Student: A glutamine on a helix marks this site on the DUF3168 domain-containing protein from Gammaproteobacteria, with proline-rich loops nearby. The binder is an antibody Fv.

The target sequence is: MADPSVALQIALYQHLTAALTVPVFDSVPECTPYPYVVIDSEIASNASPLSGKKREDRLLYLSVWSDYQGQTEVKRINAEIAEAMDGIKLPLSTGRSVAVRVLRTSSNREPDGRTYMGAVTLRIITQH

The starting design is: VH: QVQLQESGPGLVKPSQTLSLTCSFSGFSLSATGIAVGWIRQPSGKGLEWLAYISSLDVKVYNPSLKSRLTISKDTSKNQVSLKITSVTAADTAVYFCARLDNRIPYYWGQGTLVTVSS VL: DIQMTQSTSSLSASVGDRVTITCRASQRIGGYLAWYQQKPGKAVKLLIYYAKNLQSGVPSRFSGSGSGTDYTLTISSLQQEDFATYFCQQALSNRLTFGQGTKLEIK

Predicted starting complex, target first:
């Protein structure tokens, strides 16, 4: 069974696009206004047993971007992501999503003083 | 140059399935960020979005119509199809297909009139 | 769903006039707004995307503005070919919704 990383990216994009009230991007097009969510990076670590199906523990980083004055908008969108993702199973074309957990959320004002970034870290266990 | 052309039956009887085909040129539905969708306009009324399908096979339907809609693509023919089941007179409209870039219909077809009448 | 309201259904104007068409969203849409022109028997034409960006090939007399929930399309000096119906559309949600349209008529 093929590595599930690409299938996970597609499934995550499809799920978030359906569940969230703001646009979701893998790559943000030019002239895109705020707010939006970006599927940023993934770190996969081997968690396979000695025999049987390959298992990986994945950290998946989402960012939330806003120019609304203050942290309220990014915090609201962080909460939407958490509600949409925590405890679900994603249907994958290759492999299986065993568990999805929201590990942390954060929000910061960016150095330009006008932009706010939210962040959500997901832990996703896959089996293939 | 981007072009889209709708084709449909013109006249459909109530309770039948309406099938529409969008044929397009000047772009491929294999490029990321691109989708093709369907919008309709009853006579003298506003525009109603029906569905779109992306290059990644993401399908999004208008929830009020979702149980009756099926969207599909044929990348080898540069075509997108829409089926609407169990049609009534309320489905009489001009049907447009459009190329969407990130939820904005940038390019539209000329539209095709579908009349639902016994 | 995000409702888009164009409070004026019909507007009369003369060639050379400055015309403003308004659109209101039922919630903040962050500038994810497009404007379209529709003429009978013609394909719908995108004029403005992301509230204020002029689509390629659209004359510079068209401009868009607004933020939050309130948006406007302005035609600075109306031309004969500008008599048409104008629609707004929100592109924030994946459930696309359109305003009802504003018909721009002669005189």
């Amino acid at each position: 069974m093929a590595d599930p990383s690409v299938a996970l990216q597609i499934a995550l994009y499809q799920h978030l696009t359906a569940a969230l009230t703001v646009p979701v991007f893998d790559s943000v097009p030019e002239c895109t206004p705020y707010p939006y969510v970006v599927i940023d990076s993934e770190i996969a670590s081997n968690a396979s047993p000695l025999s049987g199906k390959k298992r990986e523990d994945r950290l998946l980083y989402l960012s939330v971007w806003s120019d609304y004055q203050g942290q309220t908008e990014v915090k609201r969108i962080n909460a939407e992501i958490a509600e949409a993702m925590d405890g679900i199973k994603l249907p994958l074309s290759t492999g299986r999503s065993v568990a999805v957990r929201v590990l942390r959320t954060s929000s910061n004002r960016e150095p330009d003083g006008r932009t706010y970034m939210g962040a959500v870290t997901l832990r996703i266990i896959t089996q293939h | 140059q981007v072009q889209l052309q709708e084709s449909g039956p013109g006249l459909v009887k109530p309770s039948q399935t309406l099938s529409l085909t969008c044929s397009f040129s000047g772009f491929s539905l294999s490029a990321t960020g691109i989708a093709v969708g369907w919008i309709r306009q009853p006579s003298g009324k506003g525009l109603e979005w029906l569905a779109y399908i992306s290059s990644l096979d993401v399908k999004v339907y208008n929830p009020s119509l979702k149980s009756r809609l099926t969207i599909s693509k044929d990348t080898s023919k540069n075509q997108v199809s829409l089926k609407i089941t169990s049609v009534t007179a309320a489905d009489t409209a001009v049907y447009f297909c459009a190329r969407l870039d990130n939820r904005i219909p940038y390019y539209w077809g000329q539209g095709t009139l579908v009349t639902v009448s016994s | 769903d995000i409702q888009m309201t164009q409070s004026t259904s019909s507007l009369s104007a003369s060639v050379g006039d400055r015309v403003t068409i308004t659109c209101r969203a039922s919630q903040r849409i962050g500038g994810y707004l497009a404007w379209y022109q529709q003429k009978p028997g013609k394909a719908v034409k995108l004029l403005i995307y992301y509230a204020k960006n002029l689509q390629s090939g659209v004359p510079s007399r068209f401009s868009g503005s607004g933020s939050g929930t309130d948006y406007t399309l302005t035609i600075s000096s109306l031309q004969q070919e500008d008599f048409a119906t104008y629609f707004c559309q929100q592109a924030l949600s994946n459930r696309l919704t359109f305003g009802q349209g504003t018909k721009l008529e002669i005189k």

How should I read the mutations?

Tutor: Every structure and outcome here is a computed prediction, and none comes from an experiment. H: and L: mark the binder's heavy and light chains, each numbered sequentially. Target residues, like that glutamine, Q14, have no prefix. Each round is compared with the parent sequence, the best design so far, which changes only after a predicted gain.

Student: What happens with H:V58I and L:N94S?

Tutor: The pair is predicted to bind more weakly. In the parent sequence, H:V58 in CDR-H2 rests against Q14, and L:N94 in CDR-L3 hydrogen-bonds to the backbone of T17. The variant cannot be placed reliably, so its contacts are unknown.

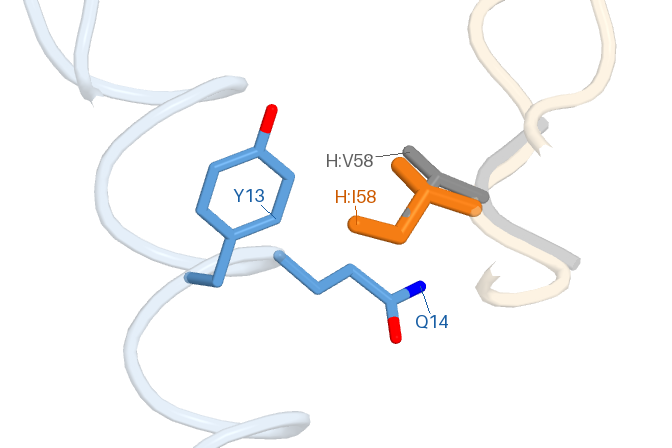
H:V58I beside Y13 and Q14, with the old side chain gray, the new one orange and target residues blue. In every panel, a dashed line is a polar contact in that particular model; only those that persist from model to model count as bonds in the text.

Student: And H:N102Q with L:N94L?

Tutor: A predicted loss. Glutamine lengthens the CDR-H3 side chain that lies against F25, while leucine removes the amide at L:94. No dependable pose emerges, and either mutation could be responsible.

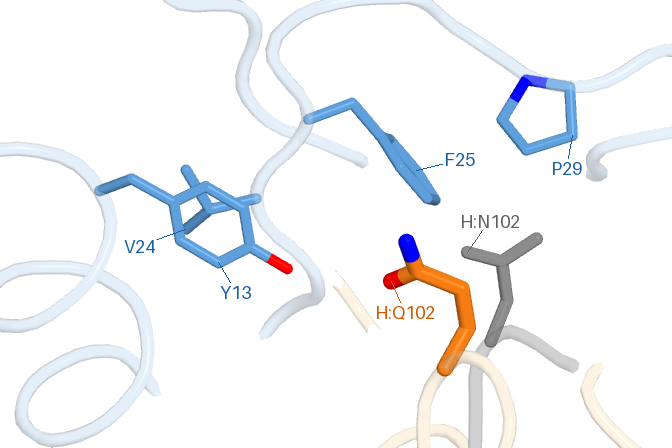
H:N102Q near Y13, V24, F25 and P29.

Student: What about H:V58H with L:G31M?

Tutor: Predicted binding weakens. Histidine puts a polar ring where valine meets Q14, and methionine replaces a CDR-L1 glycine that only grazes P33. Crowding is plausible, but there is no trustworthy structure to show it.

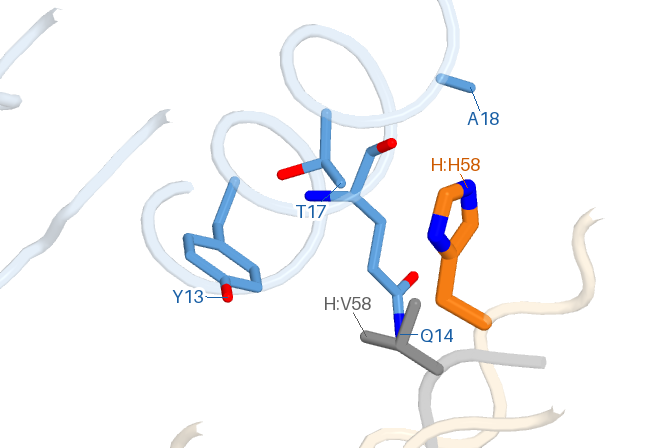
H:V58H with Y13, Q14, T17 and A18.

Student: How does L:N94P fare alone?

Tutor: It is predicted to bind more weakly, with no settled pose. Proline has neither a side-chain amide nor a backbone NH, so it probably forfeits the bond to T17. It may also bend the loop.

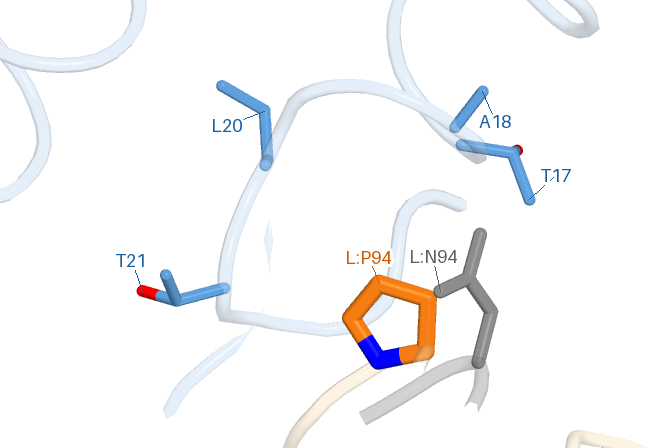
L:N94P near T17, A18, L20 and T21.

Student: What do H:N102F, L:Y32V and L:N94Q do together?

Tutor: They give a predicted loss. L:Y32 in CDR-L1 lies against P23, T32, P33 and P35 and hydrogen-bonds to the backbone of P33 and P35. Aromatic rings suit proline surfaces, and valine lacks both ring and hydroxyl. But the residues facing F25 and T17 change too, and the pose is uncertain, so the cause stays open.

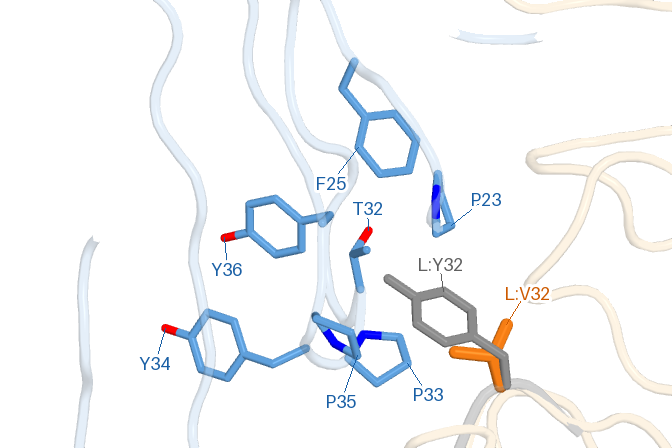
L:Y32V laid onto the earlier design's pose, near P23, T32, P33 and P35.

Student: And L:A91I?

Tutor: Predicted binding is about the same, so alanine stays. Either residue only brushes P23. Elsewhere, CDR-H2 gains contacts with Q14 and A11 while the binder loses those with F25, Y68 and T32, shifts that may cancel.

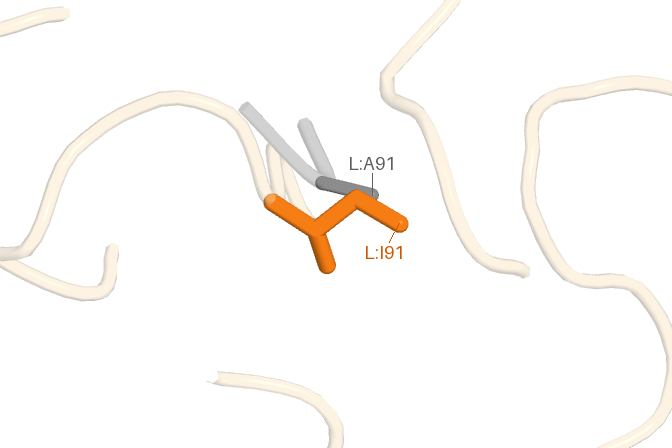
L:A91I, with no target residue close enough to draw.

Student: What does H:R103N do?

Tutor: This variant is predicted to bind more weakly. The CDR-H3 arginine leans on P23, and the shorter, polar asparagine may supply too little packing surface. Without a reliable pose, that remains an inference.

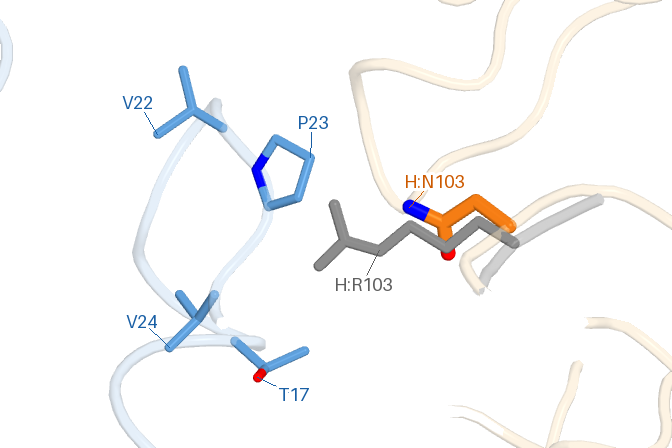
H:R103N near T17, V22, P23 and V24.

Student: And H:D57A?

Tutor: The prediction is essentially unchanged, and aspartate stays. Both residues scarcely reach Q14, which suggests that the charge matters little here.

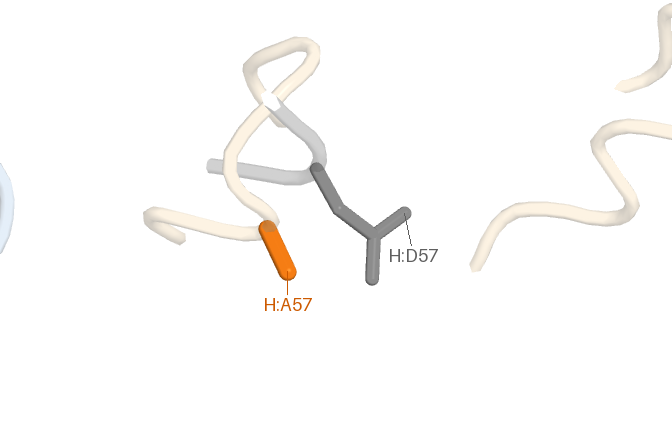
H:D57A, with no target residue within drawing range.

Student: What comes of H:G33T, H:N102H and H:R103M?

Tutor: The trio is predicted to bind more tightly and becomes the parent sequence. H:T33 in CDR-H1 meets Y13, where glycine has no steady contact. H:H102 keeps F25 and adds packing and a hydrogen bond with Y13. H:M103 trades arginine's P23 contact for a light touch on T17. Meanwhile, H:S55 and the H:T32 backbone gain hydrogen bonds to Q14, and H:L56 reaches A11. Fuller coverage of the helix probably helps, though no single mutation can take the credit.

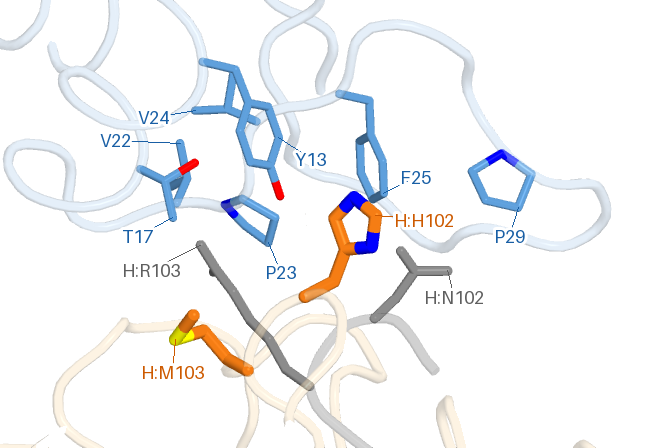
H:N102H and H:R103M with Y13, T17, P23 and F25.

Student: How about H:H102V?

Tutor: A predicted loss. Valine still touches F25 but neither packs against Y13 nor bonds to it, and the H:T32 backbone bond to Q14 disappears. Hydrophobic contact with F25 alone seems a poor substitute for also engaging Y13.

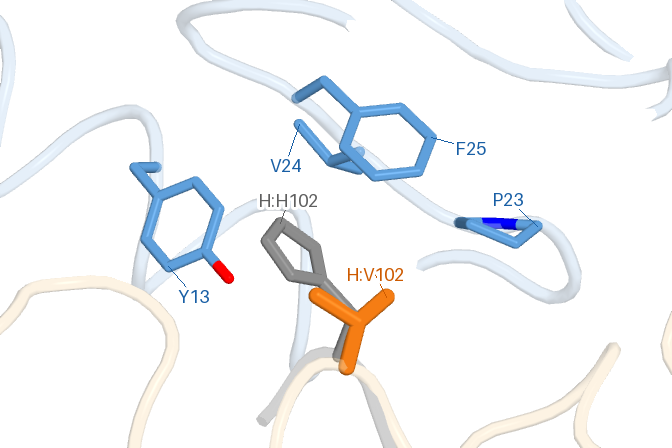
H:H102V near Y13, P23, V24 and F25.

Student: And L:N94L by itself?

Tutor: It is predicted to bind far more weakly. In this parent sequence, asparagine hydrogen-bonds to the backbone of T17 and A18 and rests on A18. A helix end typically exposes carbonyls, which an amide can satisfy and leucine cannot. That is the likely cost, although the variant has no credible pose.

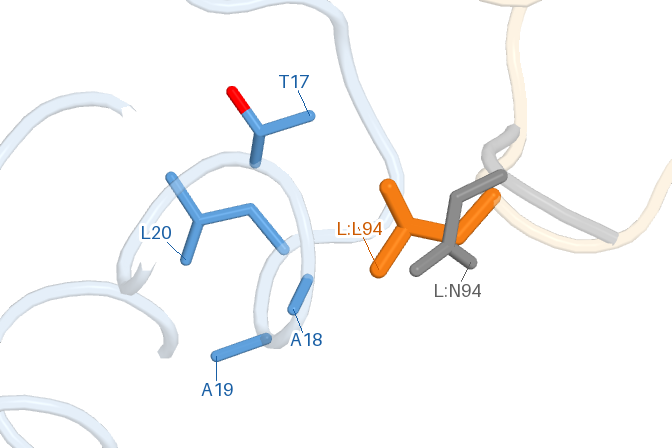
L:N94L laid onto the earlier design's pose, beside T17, A18, A19 and L20.

Student: What does H:T32A bring?

Tutor: A predicted gain, which is carried forward. Alanine keeps the I10 contact and the backbone bond to Q14, while packing on Y13 drops away here, as does that of L:L92 on P23. A backbone bond needs no threonine side chain, but these contacts do not explain the improvement.

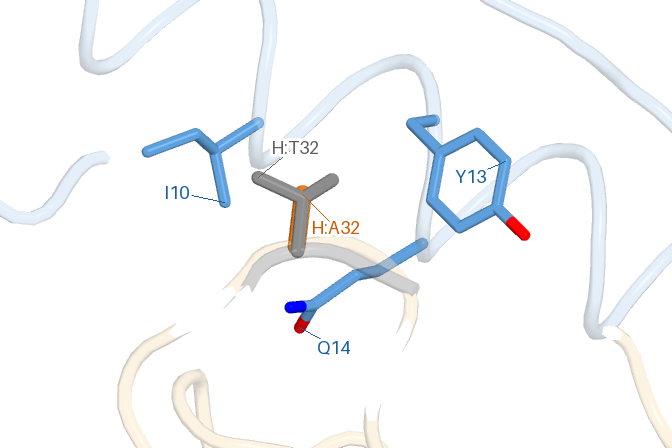
H:T32A beside I10, Y13 and Q14.

Student: What about H:V60W, L:L92I and L:N94F?

Tutor: Together they weaken predicted binding. Tryptophan touches A18 as valine does. Isoleucine only skims T21, V22 and P23, whereas leucine sits against V22 and P35. Phenylalanine keeps the A18 contact without asparagine's hydrogen bonds. H:H102 exchanges Y13 packing for P29 and L:N53 reaches C31, but the backbones of H:A32 and H:L56 release Q14. The new packing apparently fails to repay the lost bonds.

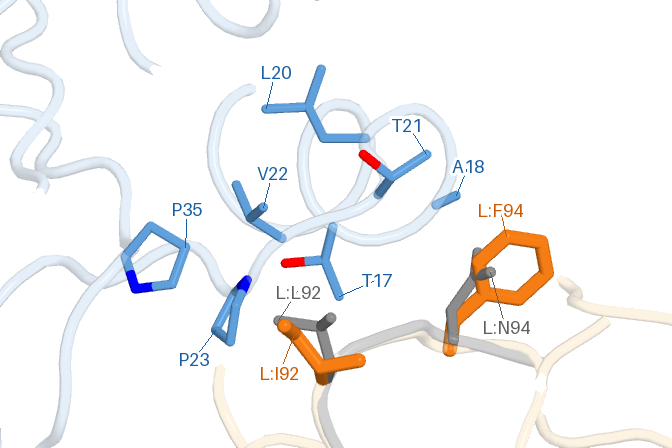
L:N94F and L:L92I with T17, A18, V22, P23 and P35.

Student: And H:Y52S, H:L56D and H:V58H?

Tutor: The predicted loss is large, and the variant's placement is unresolved. In the parent sequence, H:L56 covers I10, A11 and Q14, H:V58 flanks Q14, and H:Y52 just reaches T17 and A18. A charged aspartate would plausibly suit the nonpolar I10 and A11 poorly, but this round does not isolate it.

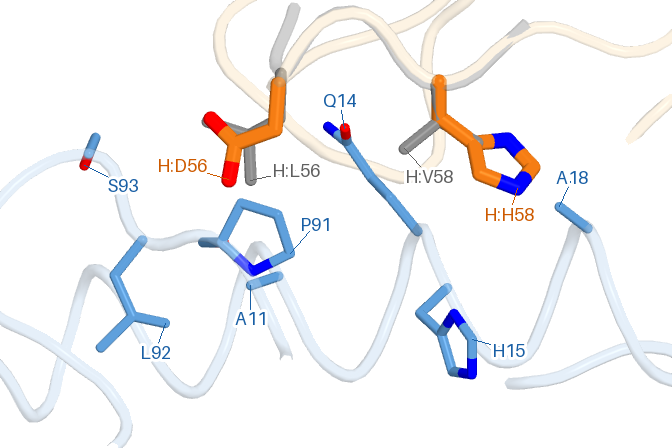
H:L56D and H:V58H laid onto the earlier design's pose, near A11, Q14, A18 and S93.

Student: How do H:T33G, H:H102Q and L:N94L fare?

Tutor: They are predicted to bind far more weakly, leaving no dependable pose. Glycine removes a side chain that meets Y13, and glutamine replaces the ring spanning Y13 and F25. L:N94L alone already gives a large predicted loss, so the others' share is unclear.

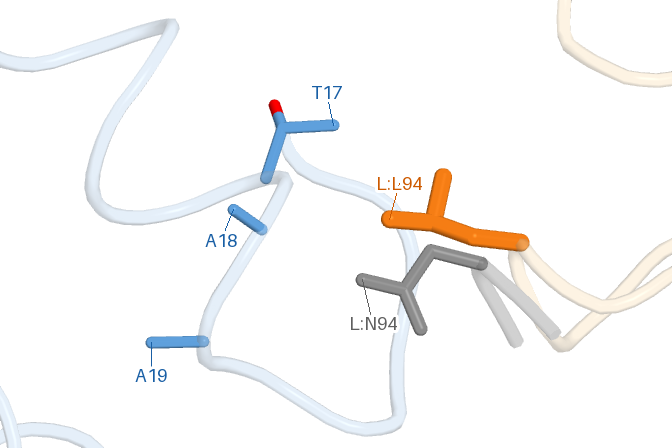
L:N94L near T17, A18 and A19.

Student: What happens with H:S54A?

Tutor: Predicted binding tightens, and alanine joins the parent sequence. Serine's hydrogen bond to Q14 goes, while the packing remains. With other polar partners around Q14, the hydroxyl may not repay the cost of shedding its water.

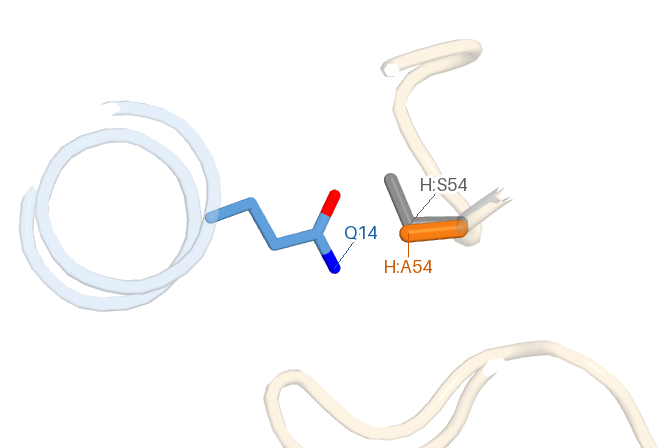
H:S54A beside Q14.

Student: And H:A54F with H:H102N?

Tutor: A predicted gain, so both are kept. Phenylalanine extends the packing from Q14 to T17, and H:L56 picks up S93. In this parent sequence, H:H102 rests on Y13 and F25 without its earlier hydrogen bond. Asparagine, the starting residue, bonds to Y13 and keeps F25. The broader nonpolar surface, the restored bond or both could be responsible.

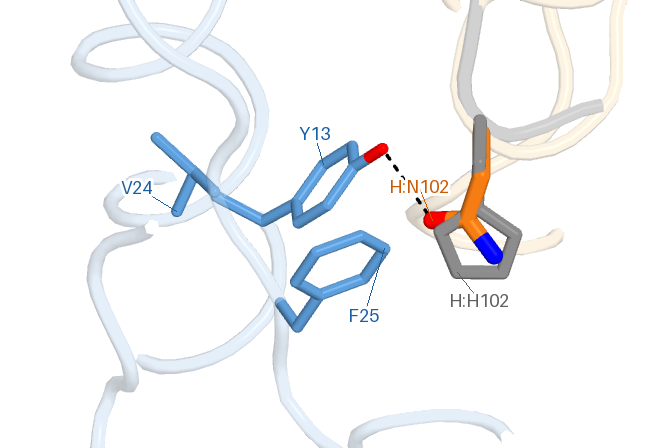
H:H102N with Y13, V24 and F25.

Student: Which design comes out best overall?

Tutor: That last one, which is predicted to bind far more tightly than the start and has a confidently modelled interface. Its net mutations are H:T32A, H:G33T, H:S54F and H:R103M.

Its sequence is: VH: QVQLQESGPGLVKPSQTLSLTCSFSGFSLSAATIAVGWIRQPSGKGLEWLAYIFSLDVKVYNPSLKSRLTISKDTSKNQVSLKITSVTAADTAVYFCARLDNMIPYYWGQGTLVTVSS VL: DIQMTQSTSSLSASVGDRVTITCRASQRIGGYLAWYQQKPGKAVKLLIYYAKNLQSGVPSRFSGSGSGTDYTLTISSLQQEDFATYFCQQALSNRLTFGQGTKLEIK

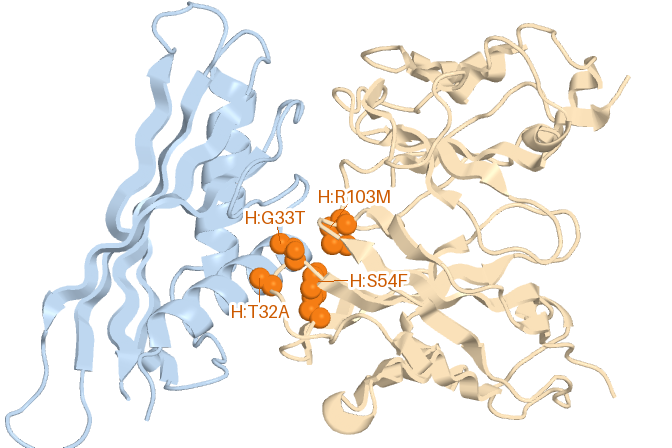
The whole final complex, with the target pale blue, the binder pale orange and side chains that differ from the start as orange spheres.

Student: So what does this target want from a binder?

Tutor: The predictions favor surrounding Q14 with hydrogen bonds, from H:S55 and the backbones of H:A32 and H:L56, and with nonpolar packing, from H:F54, H:L56 and H:V58. Along the same helix, they favor a small alanine at H:32 beside I10. H:T33 on Y13 and H:M103 on T17 belong to the best design, though their predicted gain comes as part of a group. At H:102, asparagine or histidine can engage both Y13 and F25.

On the light chain, the predictions favor keeping asparagine at L:94 for the backbone of T17 and A18, and the best design retains L:Y32, L:Y50 and L:L92 against the proline-rich loops. They argue against leucine or proline at L:94, valine at H:102 and asparagine at H:103. More tentatively, since those mutations come only in combinations, they disfavor a charge at H:56, extra bulk at H:58 and removing the ring at L:32.